Nanobody substitutions against UPF0102 protein DFP95_101502

Target sequence: MGEDSSYRLSPSPASAKNSRAAVGKAGEEVAAAHLLQSGYSVEARNWRCRSGEIDLIALDGTTLVVVEVRSRTNPTRFGTAVEAVTPRKCRQVRELATIYLKQRGNAPRSIRFDVVAVTFRDDGSVMEIKHIEGAF

Starting nanobody (VHH) sequence: QVQLVESGGGLVRTGGSLRLSCAASGSISGYNIWKWYRQAPGLQREWIATIFRSGFIMYASSVEGRFTGSRENEETVYLYLNNLEPEDTAVYYCEVLDLVNLPSYWGQGTQVTVSS

Folding the sequences together gives this model.
């Protein structure tokens, strides 16, 4: 006879307690890998200051790329557009980038703001990665 | 080269529990996703769970609440199988997908047999 499993099985799987935040972090992992596979380098992840957080900061050659990651699980095979970022979020991210650049010390030749949108299937596989350069 | 080895399978009575493990030899990037599958004779391989490095875990509805995945470290994951029923009898496989280097790696499987 195995152990009485009711308590050990049910409580607190990571997906049950933190599912939105955990999906977001999984999407950031996928986005970082996507950037590396595409020839970028990743300079920072989850960079924080008192004003907020930038998901990813990468280099595409000499261009500094500030990346906002959008993630979801798709309850159907095809979802709606997930890459949209509100005007308020766009302004916030641009402000954070200014703070980051001041702390960085070395000015990049240019800066670009991208969105990487990751959609997961119900089995956790990646259904789609949409990388929108210059999204905002 | 990465090799995966599943272990922990065996014979157990209905209602019993097992812990499966999957261990990798060799280096995988820190950008990886681990998945558990099972395959009963004559059936298609069925996805069970996906374990992300972040600690996020997705489960198939058929096992949610009964099975629990976990990550021990960068090279080892577990699957806790509880309240087992005869229909859970299958060979259980793990897969790791290295998101940077692409390809995935698979193990040889571990047999789970649930008797009534």
């Amino acid at each position: 006879m195995g152990e009485d499993s009711s308590y050990r099985l049910s409580p607190s799987p990571a997906s049950a307690k933190n599912s939105r935040a955990a999906v977001g972090k999984a999407g950031e992992e996928v986005a970082a890998a996507h950037l590396l596979q595409s020839g970028y380098s990743v300079e920072a992840r989850n960079w924080r200051c008192r004003s907020g957080e930038i998901d990813l900061i990468a280099l595409d050659g000499t261009t500094l790329v500030v990346v906002e990651v959008r993630s979801r699980t798709n309850p159907t095979r095809f979802g709606t557009a997930v890459e949209a970022v509100t005007p308020r979020k766009c302004r916030q991210v641009r402000e954070l980038a200014t703070i980051y650049l001041k702390q960085r010390g070395n000015a990049p030749r240019s800066i670009r703001f991208d969105v990487v949108a990751v959609t997961f299937r119900d089995d956790g596989s990646v259904m789609e990665i949409k990388h929108i350069e210059g999204a905002f | 080269q990465v090799q995966l080895v599943e272990s922990g399978g065996g014979l157990v009575r209905t209602g019993g529990s097992l812990r499966l493990s999957c261990a990798a030899s060799g280096s995988i990037s820190g950008y990886n996703i681990w998945k558990w599958y099972r395959q009963a004779p004559g059936l298609q391989r069925e996805w069970i769970a996906t374990i992300f490095r972040s600690g996020f875990i997705m489960y198939a509805s058929s096992v949610e609440g009964r099975f629990t995945g976990s990550r021990e470290n960068e090279e080892t994951v577990y699957l806790y199988l509880n309240n087992l029923e005869p229909e859970d009898t299958a060979v259980y496989y793990c897969e790791v997908l290295d998101l940077v280097n692409l390809p995935s790696y698979w193990g040889q499987g571990t047999q789970v047999t649930v008797s009534s």

The site has a helical side, running from target A22 to Q37, and a strand-and-loop side formed by target F120, D122 to V126 and I129. The target's S15 to N18 loop borders it. At the start, the binder's CDR2 bridges the helix and the D123 loop, framework W47 also meets that loop, and CDR1 and CDR3 lie against the helix near target A33. Residues are numbered sequentially along each chain, without an antibody numbering scheme.

All structures and outcomes here are computed, and none comes from an assay. Each round makes substitutions in the parent, the best binder so far, and is judged against it.

Round 1. With the parent as the baseline, F52->I lowers predicted affinity for the target. Binder F52, in CDR2, packs against target A26, F120 and G124, linking the two sides of the site. With isoleucine, the complex has no reliable pose. The substitution stays hydrophobic, but a shorter, branched side chain probably cannot cover the same span as a flat ring. It is dropped.

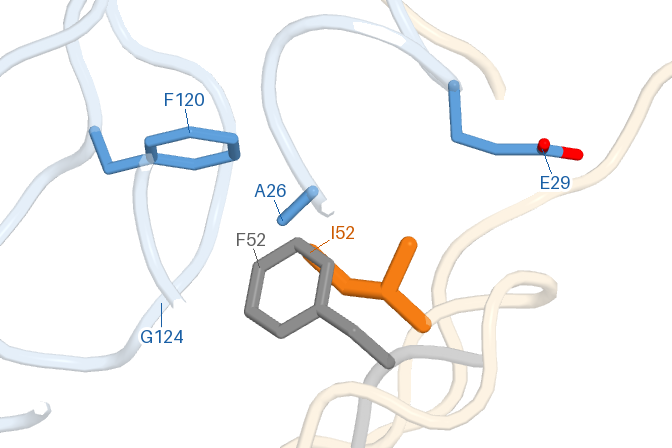
F52->I near target A26, E29, F120 and G124, with the old side chain in gray, the new one in orange and target residues in blue. Throughout, dashed lines are the polar contacts of just the one model drawn; the text counts only contacts that most of the models share.

Round 2. Where F52->M is made, the binder's predicted affinity slips. Methionine has more reach than isoleucine, yet no dependable arrangement replaces the ring's contacts with target A26, F120 and G124. Together, the two results suggest that this spot needs a rigid aromatic surface as well as hydrophobicity. F52 stays.

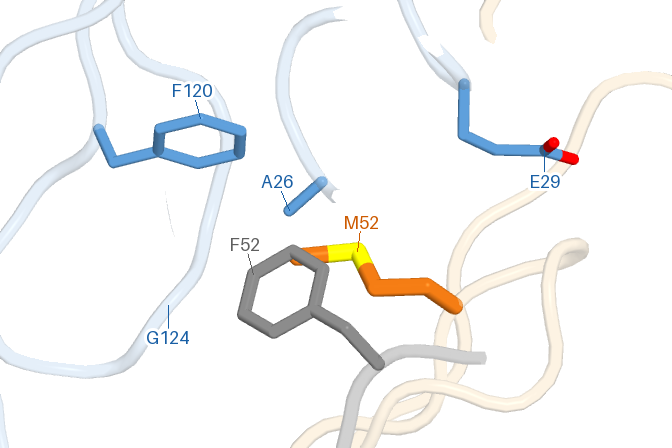
F52->M beside target A26, E29, F120 and G124.

Round 3. Predicted affinity after K35->T and L99->Q: reduced. Binder K35, in CDR1, only grazes target D123 and S125, while L99, in CDR3, rests on target V30 and A33. The variant cannot be placed with confidence. Removing a positive charge near an aspartate could cost something, as could putting a polar amide against a nonpolar patch, but the two effects cannot be separated. Neither substitution is kept.

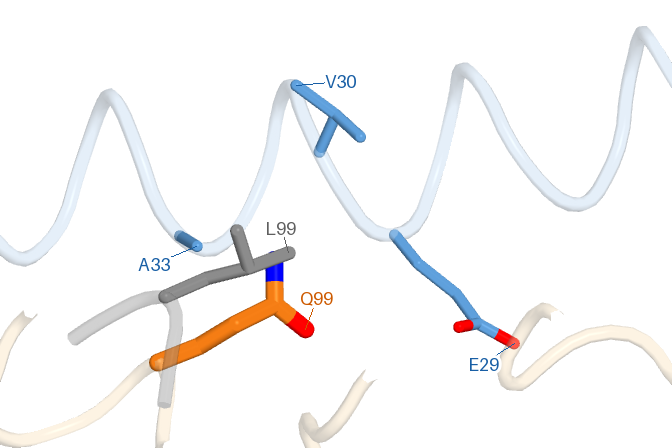
L99->Q near target E29, V30 and A33, with the variant laid onto the parent's pose.

Round 4. Given T50->F, binding is expected to be diminished. Binder T50, in CDR2, hydrogen-bonds to the backbone of target D123 and packs against G124. Phenylalanine has no hydroxyl to offer and is much bulkier, so it plausibly both breaks the bond and crowds the loop. The variant's pose is uncertain, and T50 remains.

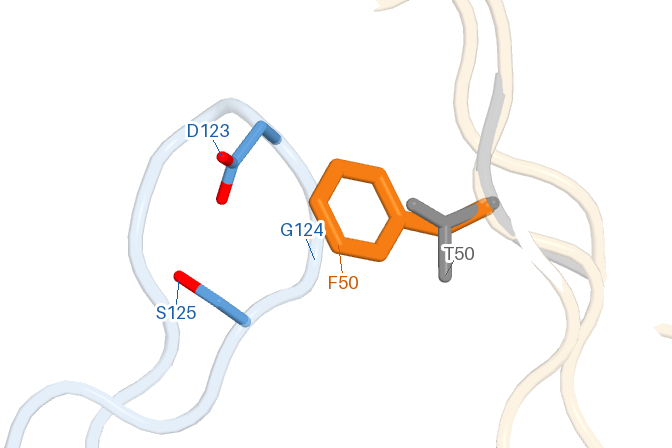
T50->F at target D123, G124 and S125, with the variant laid onto the parent's pose.

Round 5. Relative to the parent, R53->L with M58->F raises predicted affinity. Both sites are in CDR2. Binder R53 hydrogen-bonds to target E29 through its backbone, whereas L53 only brushes that residue. Binder M58 lies along target D122, D123 and G124, while F58 keeps G124 and reaches target N18 and V23. The binder shifts, and its W47 loses packing on target D122. A ring bridging the loop and the start of the helix is a plausible source of the gain, though neither substitution is tested alone. Both carry forward in the new parent.

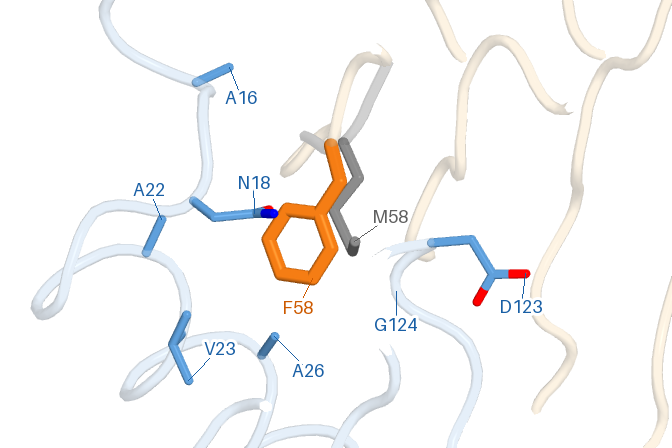
M58->F among target N18, A22, V23, A26, D123 and G124.

Round 6. Where G30->T and F58->Y are made, predicted affinity falls sharply. Binder G30, in CDR1, makes only glancing contact with target Q37, and F58 packs on target N18, V23 and G124. No trustworthy pose emerges for the variant. Threonine may restrict a backbone shape that glycine allows, or the tyrosine hydroxyl may be buried without a partner. Either could be responsible, and both are dropped.

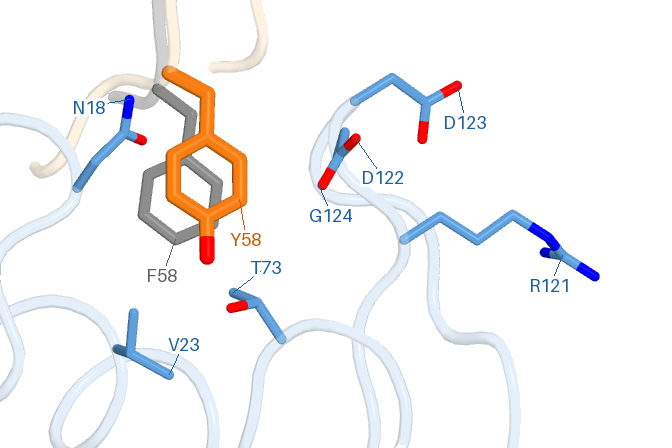
F58->Y with target N18, V23 and the R121 to G124 segment.

Round 7. Predicted affinity after Y31->V: reduced. Binder Y31, in CDR1, hydrogen-bonds to target E29 and packs on E29 and A33. Valine retains only the A33 contact. In the shifted pose, binder W47 gains packing on target D122 and binder F52 on target G124, but these evidently do not compensate. Tyrosine seems to suit this spot because it can both lie on the helix and bond to the glutamate. Y31 stays.

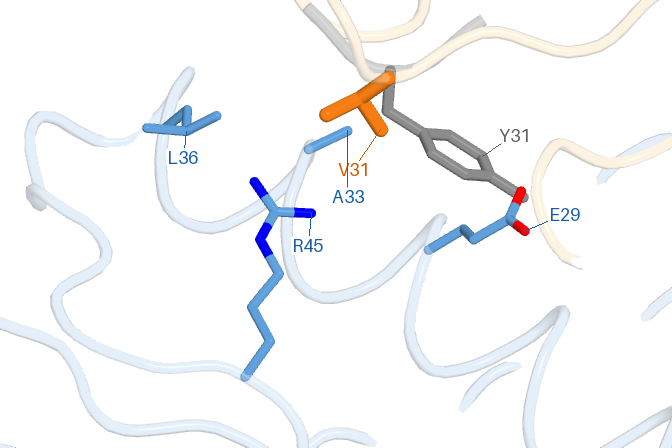
Y31->V near target E29, A33, L36 and R45, with the parent laid onto the variant's pose.

Round 8. Given Y31->D and V100->P, binding is expected to be greatly diminished. The variant has no reliable placement. Aspartate gives up the ring that binder Y31 lays on target E29 and A33, and brings a negative charge toward E29. Binder V100 barely reaches target Q37, but proline could still reshape CDR3. The share of each substitution is unknown, and the parent is retained.

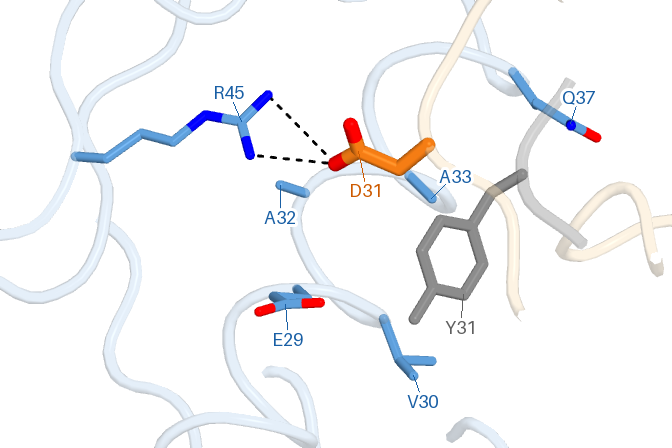
Y31->D near target E29, V30, A32, A33 and Q37.

Round 9. Against the parent, Y31->M with F52->L lowers predicted affinity by a large margin. The pair removes the binder Y31 hydrogen bond to target E29 and the F52 ring, which in this parent packs on target A26, E29 and F120. The resulting pose is unresolved. Each position has already fared worse in a single substitution, which fits the idea that aliphatic side chains are poor stand-ins for these aromatics. Neither is kept.

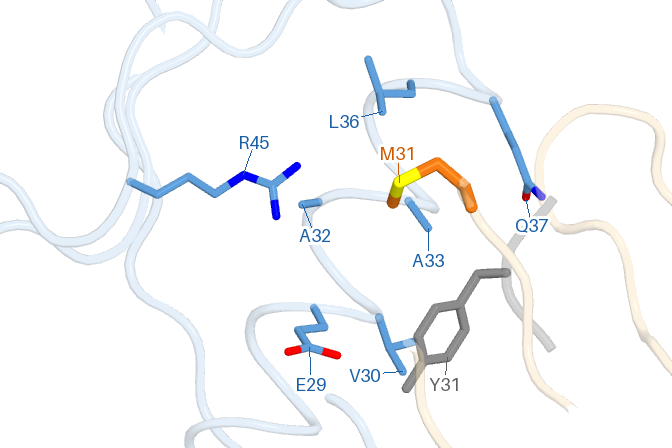
Y31->M beside target E29, A32, A33, L36 and Q37.

Round 10. Where T50->I and S54->G are made, predicted affinity drops steeply. Binder T50 hydrogen-bonds to the target D123 backbone, and S54, also in CDR2, hydrogen-bonds to target E29. The variant lacks both hydroxyls and has no convincing pose. Losing a polar anchor on each side of the site is a likely explanation, although their contributions are not separated. T50 and S54 stay.

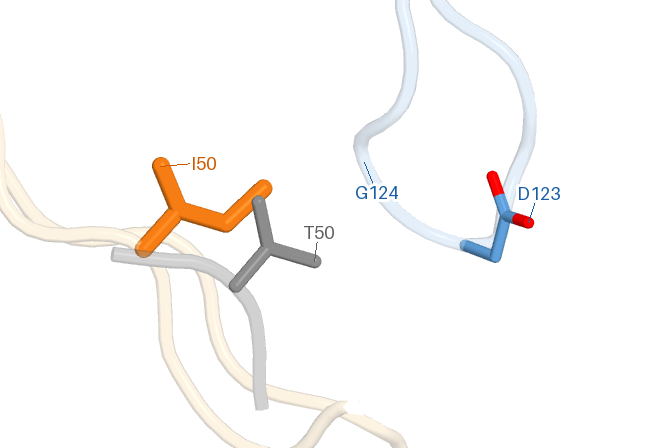
T50->I next to target D123 and G124.

Round 11. Predicted affinity after Y59->E: reduced. Binder Y59, in CDR2, skims target S10 and A16, and glutamate instead skims target S15 and N18. As the pose moves, binder S17 picks up packing on target L9 and binder F56 on target A16. These contacts do not explain the decline. The substitution is dropped.

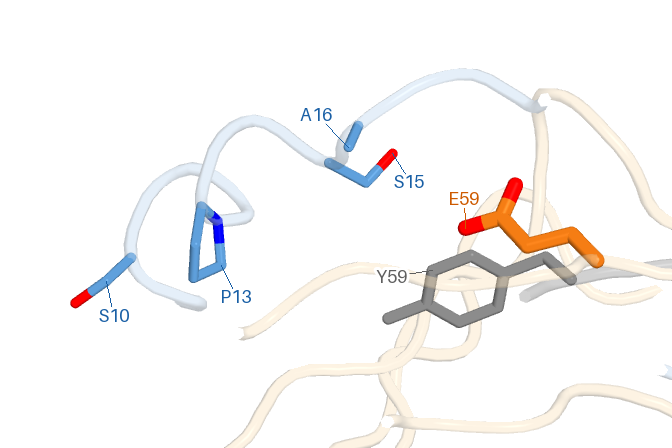
Y59->E near target S10, P13, S15 and A16.

Round 12. Given F56->V, binding is expected to be greatly improved. In the parent, the CDR2 residue F56 packs only on target K25, whereas valine packs on both A22 and K25. The binder repositions, with its W47 regaining target D122 and its F52 regaining target G124. Those same gains accompany a worse result in round 7, so they are unlikely to be the whole explanation. A compact side chain probably lets CDR2 seat more closely against the helix. V56 joins the parent.

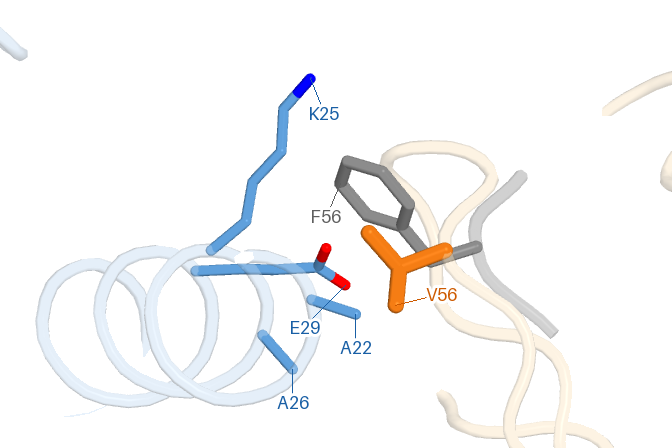
F56->V against target A22, K25, A26 and E29.

Round 13. Compared with this parent, I33->V lowers predicted affinity. Binder I33, in CDR1, lightly touches target G124, and valine makes no lasting target contact. The pose shifts: binder Y31 loses packing on target E29 and L99 on target H34, while binder N82 gains target R8 and V100 gains target Q37. I33 may help position its neighbors, so that even one missing carbon matters. It is retained.

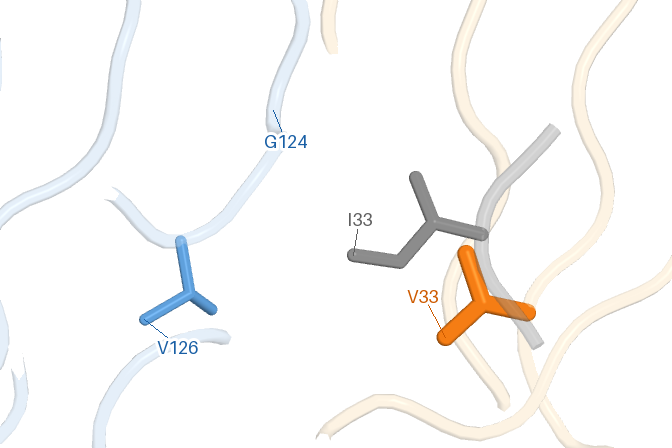
I33->V near target G124 and V126.

Round 14. Where I28->L is made, predicted affinity is roughly preserved. Neither side chain at this CDR1 position contacts the target consistently. The pose still moves, with binder W47 losing its packing on target D122 and its hydrogen bond to the D123 backbone, and binder E64 leaving target K17. Individual contacts can apparently disappear at little cost. With no gain, the parent keeps I28.

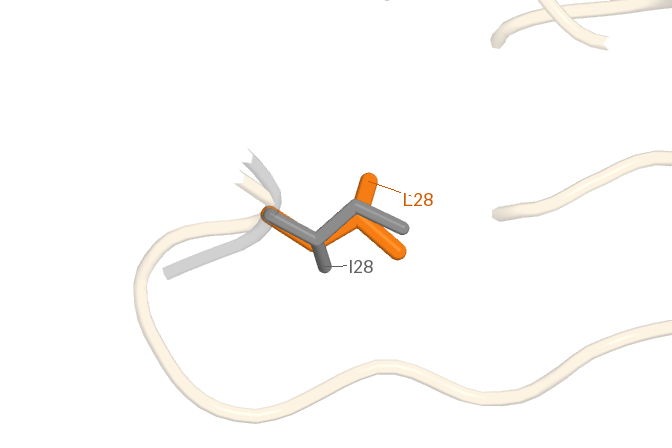
I28->L with the parent laid onto the variant's pose and no target residue close enough to draw.

Round 15. Predicted affinity after Y31->L and L53->V: reduced. Binder L31 packs on target A32 and A33 but lacks tyrosine's packing and hydrogen bond with E29. Binder V53 keeps the backbone hydrogen bond to target E29 that L53 makes in this parent. The shifted binder gains packing of F58 on target D123 and L102 on target Q37. It loses the K35 salt bridge to target D123, along with packing of W47 on target D122 and V56 on target K25. Round 7 makes position 31 the likelier cause, without isolating it here. Both substitutions are dropped.

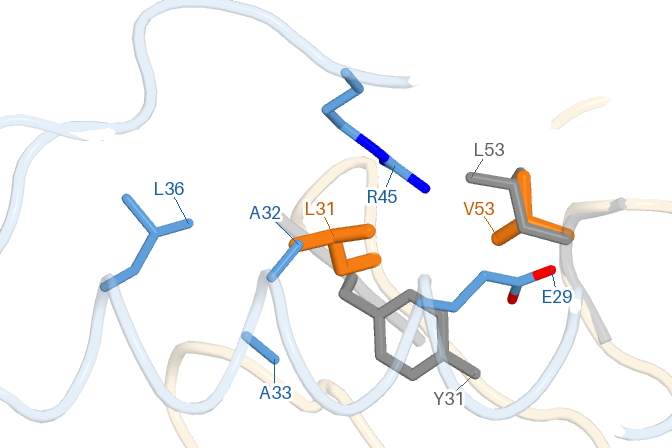
Y31->L and L53->V near target E29, A32, A33 and L36, with the parent laid onto the variant's pose.

Round 16. Given W34->M and L99->G, binding is expected to be improved. Binder position 34, in CDR1, has no steady target contact with either side chain. Binder L99 packs broadly on target V30, A33, H34, Q37 and I129, while glycine only grazes Q37. In the new pose, neighboring binder V100 covers much of that patch and hydrogen-bonds through its backbone to target Q37. Glycine may free CDR3 to settle this way, or methionine may alter the binder's internal packing. Both substitutions are kept, with the credit unresolved.

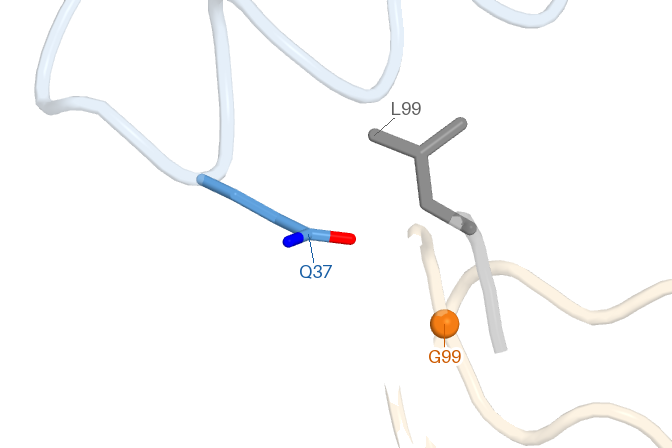
L99->G near target Q37, with the parent laid onto the variant's pose.

The best design overall is the round 16 variant, carrying W34->M, R53->L, F56->V, M58->F and L99->G. Its interface is confidently modelled, and it is predicted to bind far better than the start.

Final sequence: QVQLVESGGGLVRTGGSLRLSCAASGSISGYNIMKWYRQAPGLQREWIATIFLSGVIFYASSVEGRFTGSRENEETVYLYLNNLEPEDTAVYYCEVLDGVNLPSYWGQGTQVTVSS

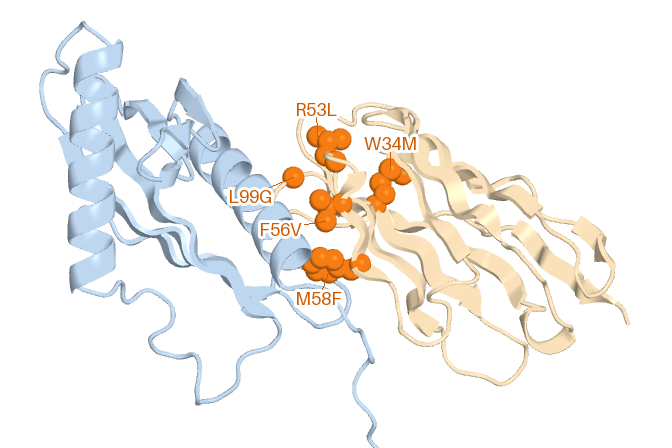
The whole final complex, with the target in pale blue, the binder in pale orange and side chains that differ from the start as orange spheres.

The predictions favor a binder that spans the target's helix and D123 loop with aromatic rings. Binder F52 covers target A26, F120 and G124, and F58 extends that surface to N18, A22 and V23, though F58 is only introduced as part of a pair. Next to them, binder position 56 does much better with compact valine than with phenylalanine against target A22 and K25.

Polar anchors flank this core. Target E29 takes hydrogen bonds from binder Y31, S54 and the backbone at position 53. Target D123 takes a salt bridge from binder K35 and hydrogen bonds to its backbone from T50 and W47. Binder S61 also bonds to target S15, a contact no round tests directly. Farther along the helix, target V30 and A33, with nearby I129, accept a hydrophobic CDR3 side chain, supplied in the final design by V100 beside G99.

The predictions argue against replacing binder Y31 or F52 with nonaromatic residues, putting a larger nonpolar side chain at position 50, shortening I33 or changing Y59 to glutamate. They favor close fit and retained polar anchors over simply adding bulk or contacts.